# Mutating a minibinder against a septum formation initiator subfamily protein

A surface built mostly of loops, with arginine, lysine and aspartate lying among aromatic rings, leucine and prolines, poses a mixed chemical problem. A binder has to cover nonpolar groups while accommodating charges that are otherwise well solvated by water. The site studied here belonged to a septum formation initiator subfamily protein from Actinomycetes, and the binder was a helical miniprotein of 63 residues.

Target sequence: MVDRADLEAVARQLGREPRGVLEISYRCADGQPGVVKTAPKLPDGTPFPTLYYLTHPVLTAAASRLETTGVMREMTERLRQDPDLAAKYRRAHESYLAERDAIESLGTTYSAGGMPDRVKCLHVLIAHSLAKGPGMNPLGDEALALLSGEPGIAEVLRWP

Starting binder sequence: GVKEIIKILLEFLEKYGLDGKLKELKQMIEEGDTEDDFLTFYYHIHYEHYDKFKKFLKKYRAR

All structures and outcomes were computed, and none was confirmed by experiment.

In the starting model, binder helix 3 supplied much of the interface, with D37 paired with target R118, Y43 against target T46, P47 and P49, and Y47 against target R16, L42, F48 and Y53. Binder E31 and D33 formed salt bridges with target R73 and K120, respectively, while helix 4 reached target R19 and the loop around D44. Each round made one binder mutation in the working design, meaning the best sequence up to that point.

## Round 1: D33E

Per the model, D33E probably left recognition of the target intact. Binder D33 sat in the loop before helix 3 and formed a salt bridge with target K120, as did the glutamate that replaced it. The loop apparently accommodated an extra methylene as long as the carboxylate remained. With no clear gain, the starting sequence stayed the working design.

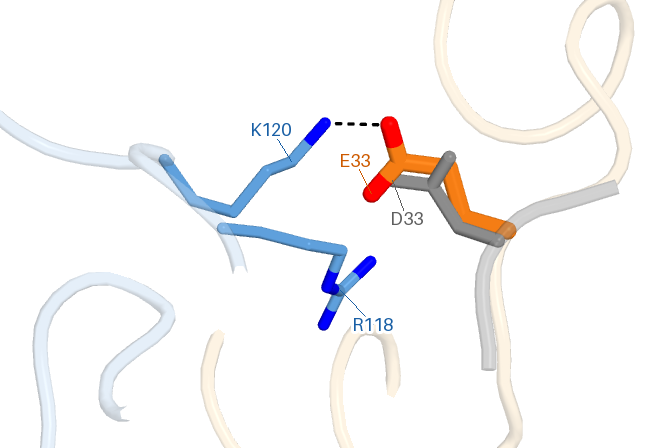
Binder mutation D33E near target R118 and K120, with the old side chain in gray, the new one in orange and target residues in blue. Throughout, dashed lines are the polar contacts of just the one model drawn; the discussion ignores those that don't recur across predictions.

## Round 2: D37E

When the binder took on D37E, the predicted result was an improvement in binding. On helix 3, E37 kept the salt bridge that aspartate had made with target R118 and also rested against target Y110. Elsewhere, binder E31 gained a salt bridge with target K120, binder D33 gained one with target R118, and binder T40 met target P49. Binder Y50 lost its packing against target L42 and P43 and its hydrogen bond to the backbone of target D44.

The longer side chain may have let the neighboring acids settle more favorably against the target's basic residues, outweighing the losses on helix 4. D37E was carried forward.

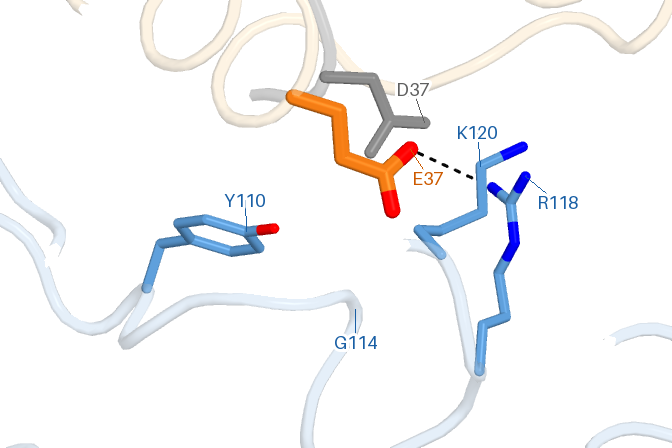
Binder mutation D37E with target Y110, G114, R118 and K120.

## Round 3: E48R

The modelled interaction of the E48R variant lost a great deal of strength against the working design. Binder E48, on helix 3, had hydrogen bonded to target Y53. Arginine gave this up for a backbone hydrogen bond with target R16, and binder Y47 gained a similar bond. The charge reversal placed a cation near target R16, so repulsion, together with the lost bond to Y53, was a plausible cause. E48 was retained.

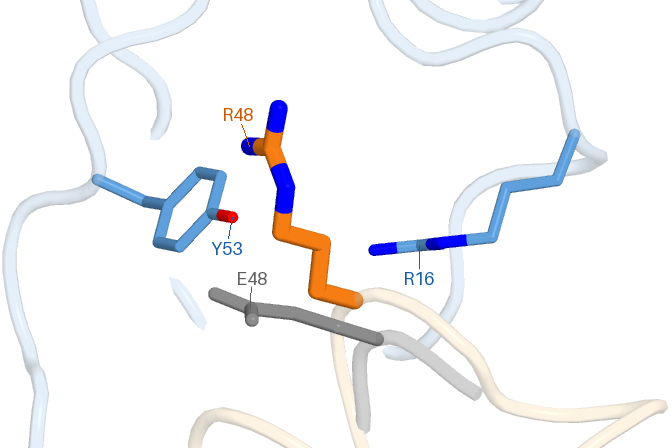
Binder mutation E48R beside target R16 and Y53.

## Round 4: D33H

When D33H was introduced into the working design, predicted binding declined sharply. The binder's loop aspartate had formed salt bridges with target R118 and K120, whereas histidine only hydrogen bonded to K120 and lay against it. Binder E31 also lost its bridge to that lysine, and binder E37 and T40 lost packing, although helix 4 gained contacts through Y50 and D51.

Histidine is mostly uncharged at neutral pH. Since glutamate had been tolerated here, negative charge seemed to matter more than exact length. The mutation was discarded.

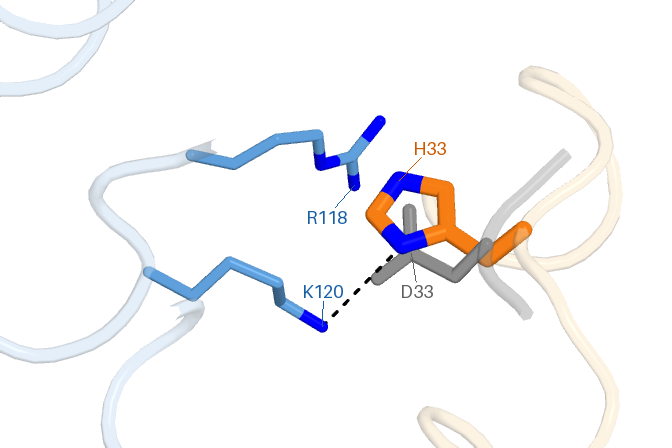
Binder mutation D33H with target R118 and K120.

## Round 5: Y47H

For binding to the target, Y47H was predicted to be detrimental. Binder Y47, late in helix 3, had lain against target R16, R19, L42, F48 and Y53, with backbone-mediated hydrogen bonding to R19. Histidine kept only the contacts with target L42 and F48. A smaller, more polar ring was probably a poor partner for those nonpolar side chains and offered nothing in return for the lost contacts. The working design was unchanged.

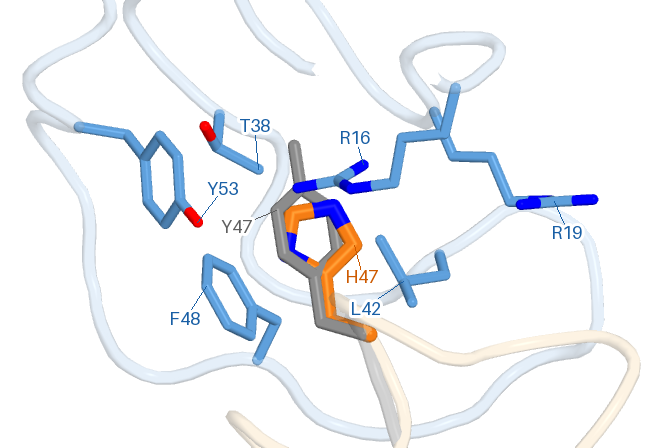
Binder mutation Y47H among target R16, R19, T38, L42, F48 and Y53.

## Round 6: Y47L

The sequence containing Y47L was predicted to bind the target more tightly. Leucine preserved tyrosine's packing against target R16, L42 and F48, while giving up target R19 and Y53. Binder H46 gained a hydrogen bond to target T46, binder Y50 returned to target L42, and binder E37 settled against target K120. Binder T40 drew away from target P49 and Y110.

Leucine and histidine had both shed tyrosine's hydrogen bonds, yet fared differently. This suggested that nonpolar fit against target L42 and F48 counted most, perhaps helped by the adjustments nearby. Y47L joined D37E in the working design.

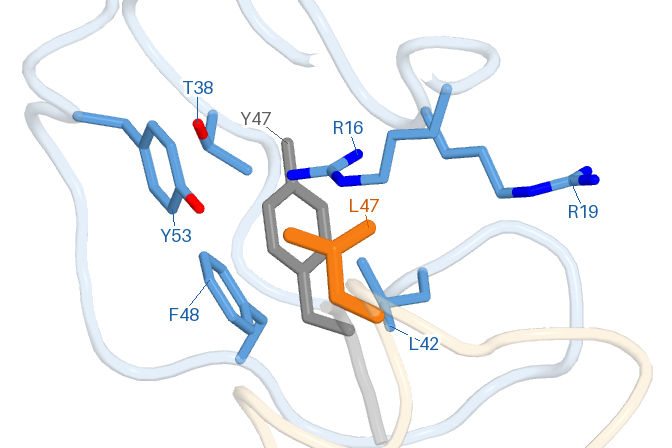
Binder mutation Y47L among target R16, R19, T38, L42, F48 and Y53.

## Round 7: E48D

According to the model, E48D probably preserved recognition of the target. The shorter acid on helix 3 kept the hydrogen bond to target Y53 and added a salt bridge with target R16. The new pair brought no evident benefit, possibly because its attraction was offset by the cost of removing water from the charges. Either acid suited a position where arginine had fared badly, and E48 stayed.

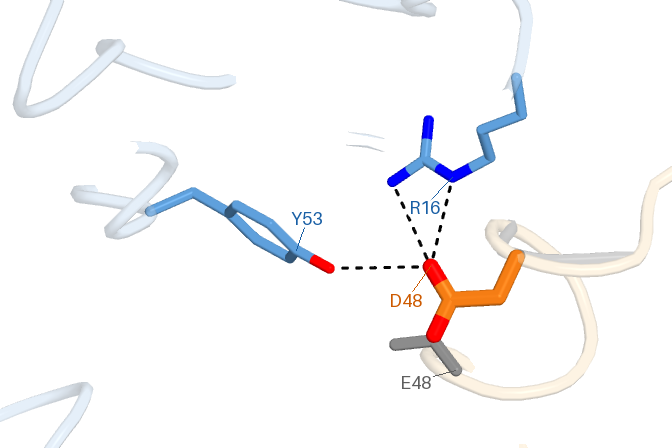
Binder mutation E48D beside target R16 and Y53.

## Round 8: D36T

With D36T in the binder, the computed result was weaker binding. Aspartate and threonine both leaned on target Y110 from early in helix 3, and the only contact lost was the distant hydrogen bond between binder H46 and target T46. The local contacts did not explain the decline. Removing negative charge near a basic part of the target, or adding a β-branched residue to the helix, might have contributed. D36 was kept.

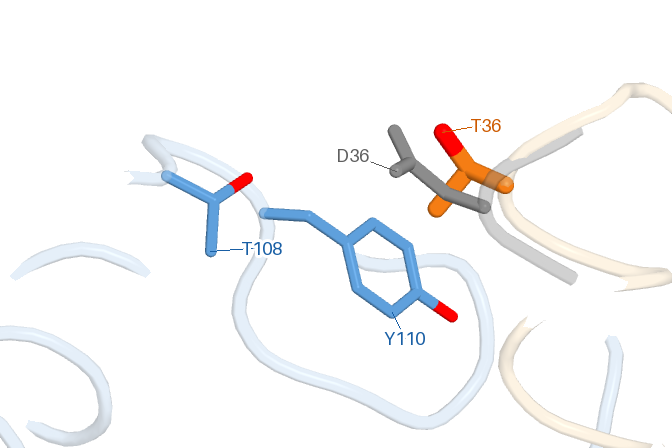
Binder mutation D36T near target T108 and Y110.

## Round 9: T40V

The predicted interaction of the T40V variant lost strength against the working design. Binder T40, midway along helix 3, had only grazed target P49, T50 and Y110. Valine, with a methyl in place of the hydroxyl, made fuller contact with P49 and Y110. However, the salt bridges from binder E31 to target R73 and from binder D33 to target R118 disappeared. Closer local packing may have shifted the binder at the expense of its charge pairs. T40 remained.

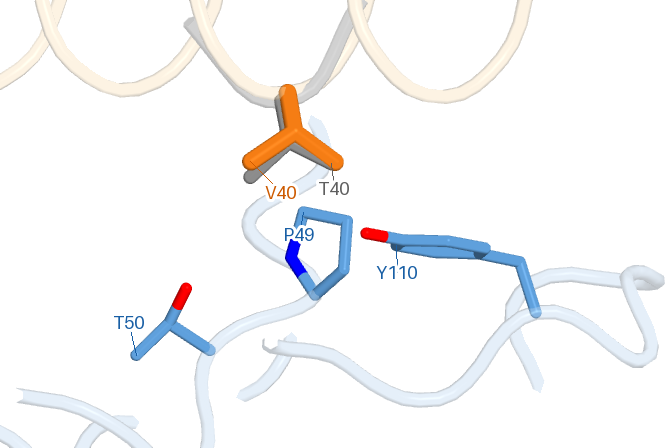
Binder mutation T40V with target P49, T50 and Y110.

## Round 10: D19K

When D19K was placed in the working design, computed binding held steady. Binder position 19 lay on helix 2, and neither aspartate nor lysine made a lasting contact with the target. Unlike the charge reversal at binder position 48, this one was presumably too far from the interface to matter. It was not carried forward.

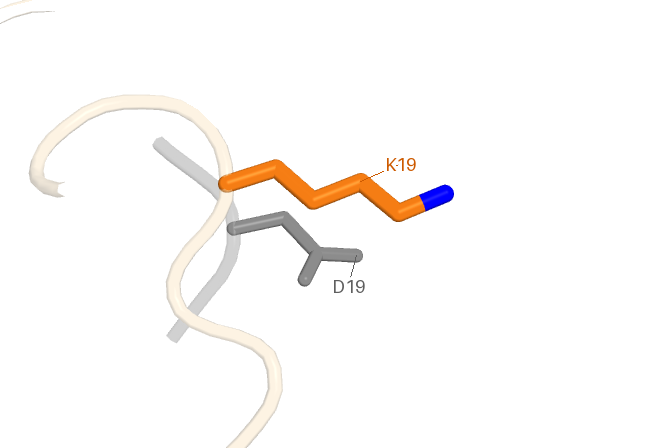
Binder mutation D19K, with no target residue near enough to be drawn.

## Round 11: D36E

For binding to the target, D36E was neutral in the model. Glutamate rested against target Y110 just as aspartate had. Threonine had also made this contact but fared worse, so the position seemed to prefer an acid or a side chain without β-branching, possibilities that these variants could not separate. The working design kept D36.

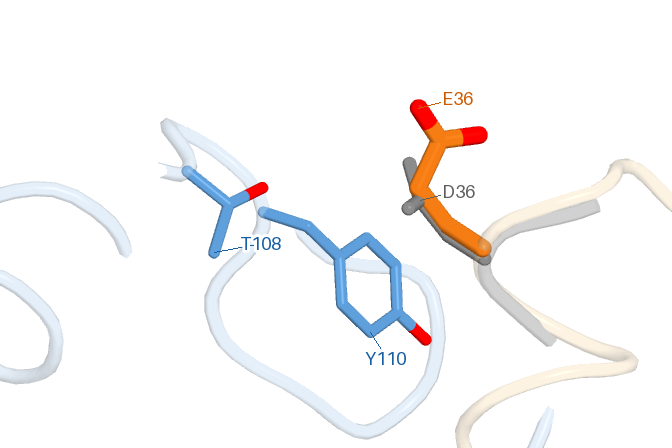
Binder mutation D36E near target T108 and Y110.

## Round 12: L47I

The sequence containing L47I bound the target more loosely in the prediction. Isoleucine still touched target L42 and F48, but exchanged target R16 for R19. Binder H46 lost its hydrogen bond to target D44. Binder Y50 left target L42 and traded its bond to the backbone of target D44 for another hydrogen bond with that residue.

Because the isomers are similar in size and hydrophobicity, shape was the likely difference: branching closer to the backbone appeared to unsettle the neighboring contacts. L47 was retained.

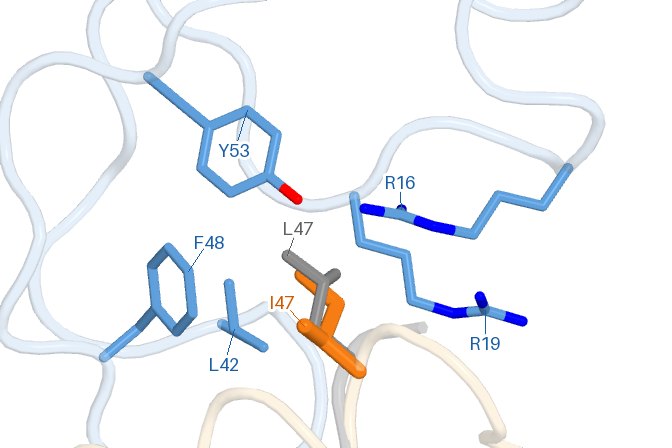
Binder mutation L47I among target R16, R19, L42, F48 and Y53.

## Round 13: L47E

Per the model, L47E probably impaired recognition of the target. Glutamate kept leucine's packing partners and formed salt bridges with target R16 and R19, while binder T40 regained target P49. Against that, binder H46 lost its hydrogen bonds to target D44 and T46, and binder E37 came off target K120. Holding a carboxylate against target L42 and F48, along with those losses, probably cost more than the new bridges returned. Leucine stayed.

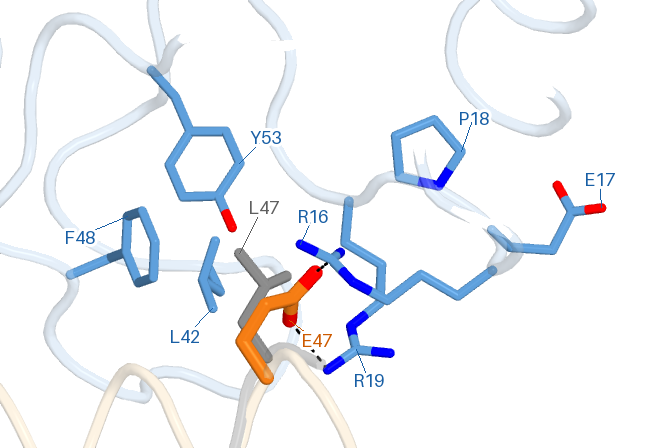
Binder mutation L47E with target R16, E17, P18, R19, L42, F48 and Y53.

## Round 14: E37V

Giving the binder E37V produced a large predicted loss of binding. Binder E37 had paired with target R118 and lain against target K120. The valine variant could not be placed reliably on the target, so its contacts could not be interpreted. A short, uncharged side chain cannot form the salt bridge that both aspartate and glutamate had made, which offered a likely explanation. E37 was kept.

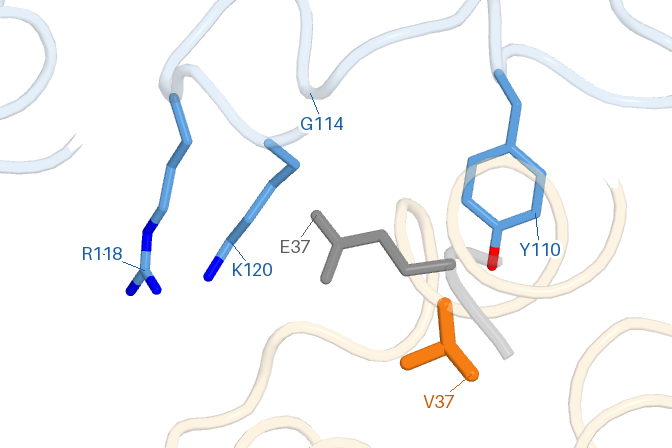
Binder mutation E37V with target Y110, G114, R118 and K120.

## Round 15: L47R

The computed interaction of the L47R variant was far weaker than that of the working design. Arginine kept contact with target F48, reached target T38 and hydrogen bonded to the backbone of target R19, but lost leucine's packing against target R16 and L42. Binder H46 lost its hydrogen bonds to target D44 and T46, and binder E31 its bridge to target R73. A long cation was probably doubly unsuited to a nonpolar patch bordered by arginines. The mutation was dropped.

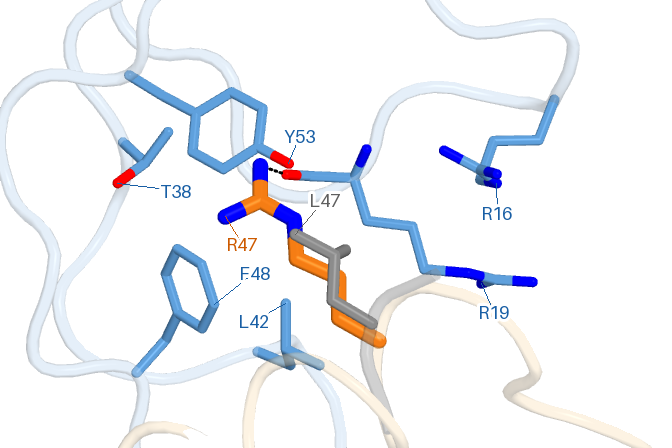
Binder mutation L47R among target R16, R19, T38, L42, F48 and Y53.

## Round 16: Y43K

When Y43K was introduced into the working design, predicted binding fell steeply. Binder Y43, on helix 3, had covered target T46, P47 and P49, and the model found no dependable arrangement for the lysine variant. Aromatic faces stack well against proline rings, so a flexible, charged chain may have removed an important anchor. Y43 remained.

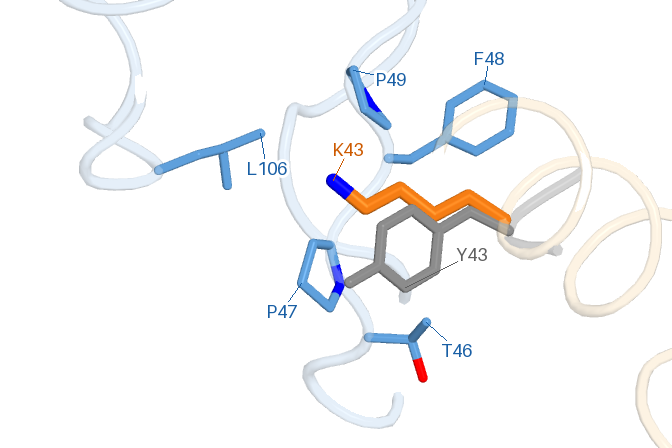
Binder mutation Y43K, overlaid on the working design's pose, with target T46, P47, F48, P49 and L106.

## The resulting design and what the target favored

The best design overall carried D37E/Y47L. It was predicted to bind far better than the starting sequence, and its interface was modelled with confidence.

Final binder sequence: GVKEIIKILLEFLEKYGLDGKLKELKQMIEEGDTEDEFLTFYYHIHLEHYDKFKKFLKKYRAR

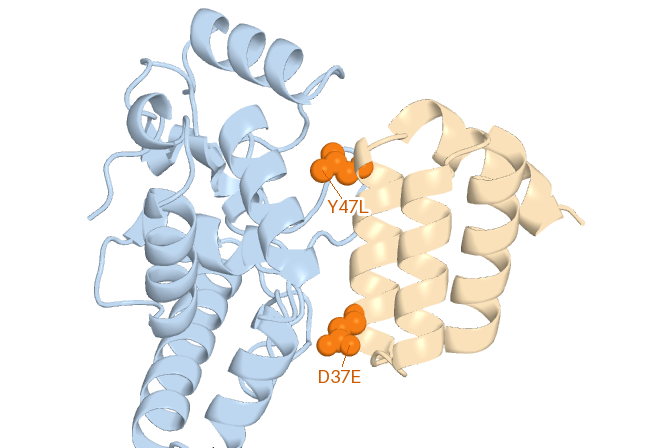
The whole final complex, with the target in pale blue, the binder in pale orange and the side chains changed by D37E/Y47L as orange spheres.

The predictions favored a cluster of binder acids, E31, D33 and E37, facing target R73, R118 and K120. Binder position 33 accepted either acid in the starting design, while position 37 did best with the reach of glutamate. Either acid also served at binder position 36, against target Y110, and at position 48, near target R16 and Y53.

Along the target loop from L42 to T50, the predictions favored tyrosine over lysine at binder position 43, on the prolines, and leucine at position 47, against target L42 and F48. Binder H44, H46, Y50 and K54 also contacted this loop, although their preferences were not tested.

The changes to avoid, by these predictions, were replacing the acids at binder positions 33, 36, 37 or 48 with nonacidic residues, putting charge at 43 or 47, using histidine or isoleucine at 47, and exchanging T40 for valine. An added salt bridge or closer packing was not enough in itself: the model favored side chains that suited their own surroundings while keeping the acidic cluster paired with the target.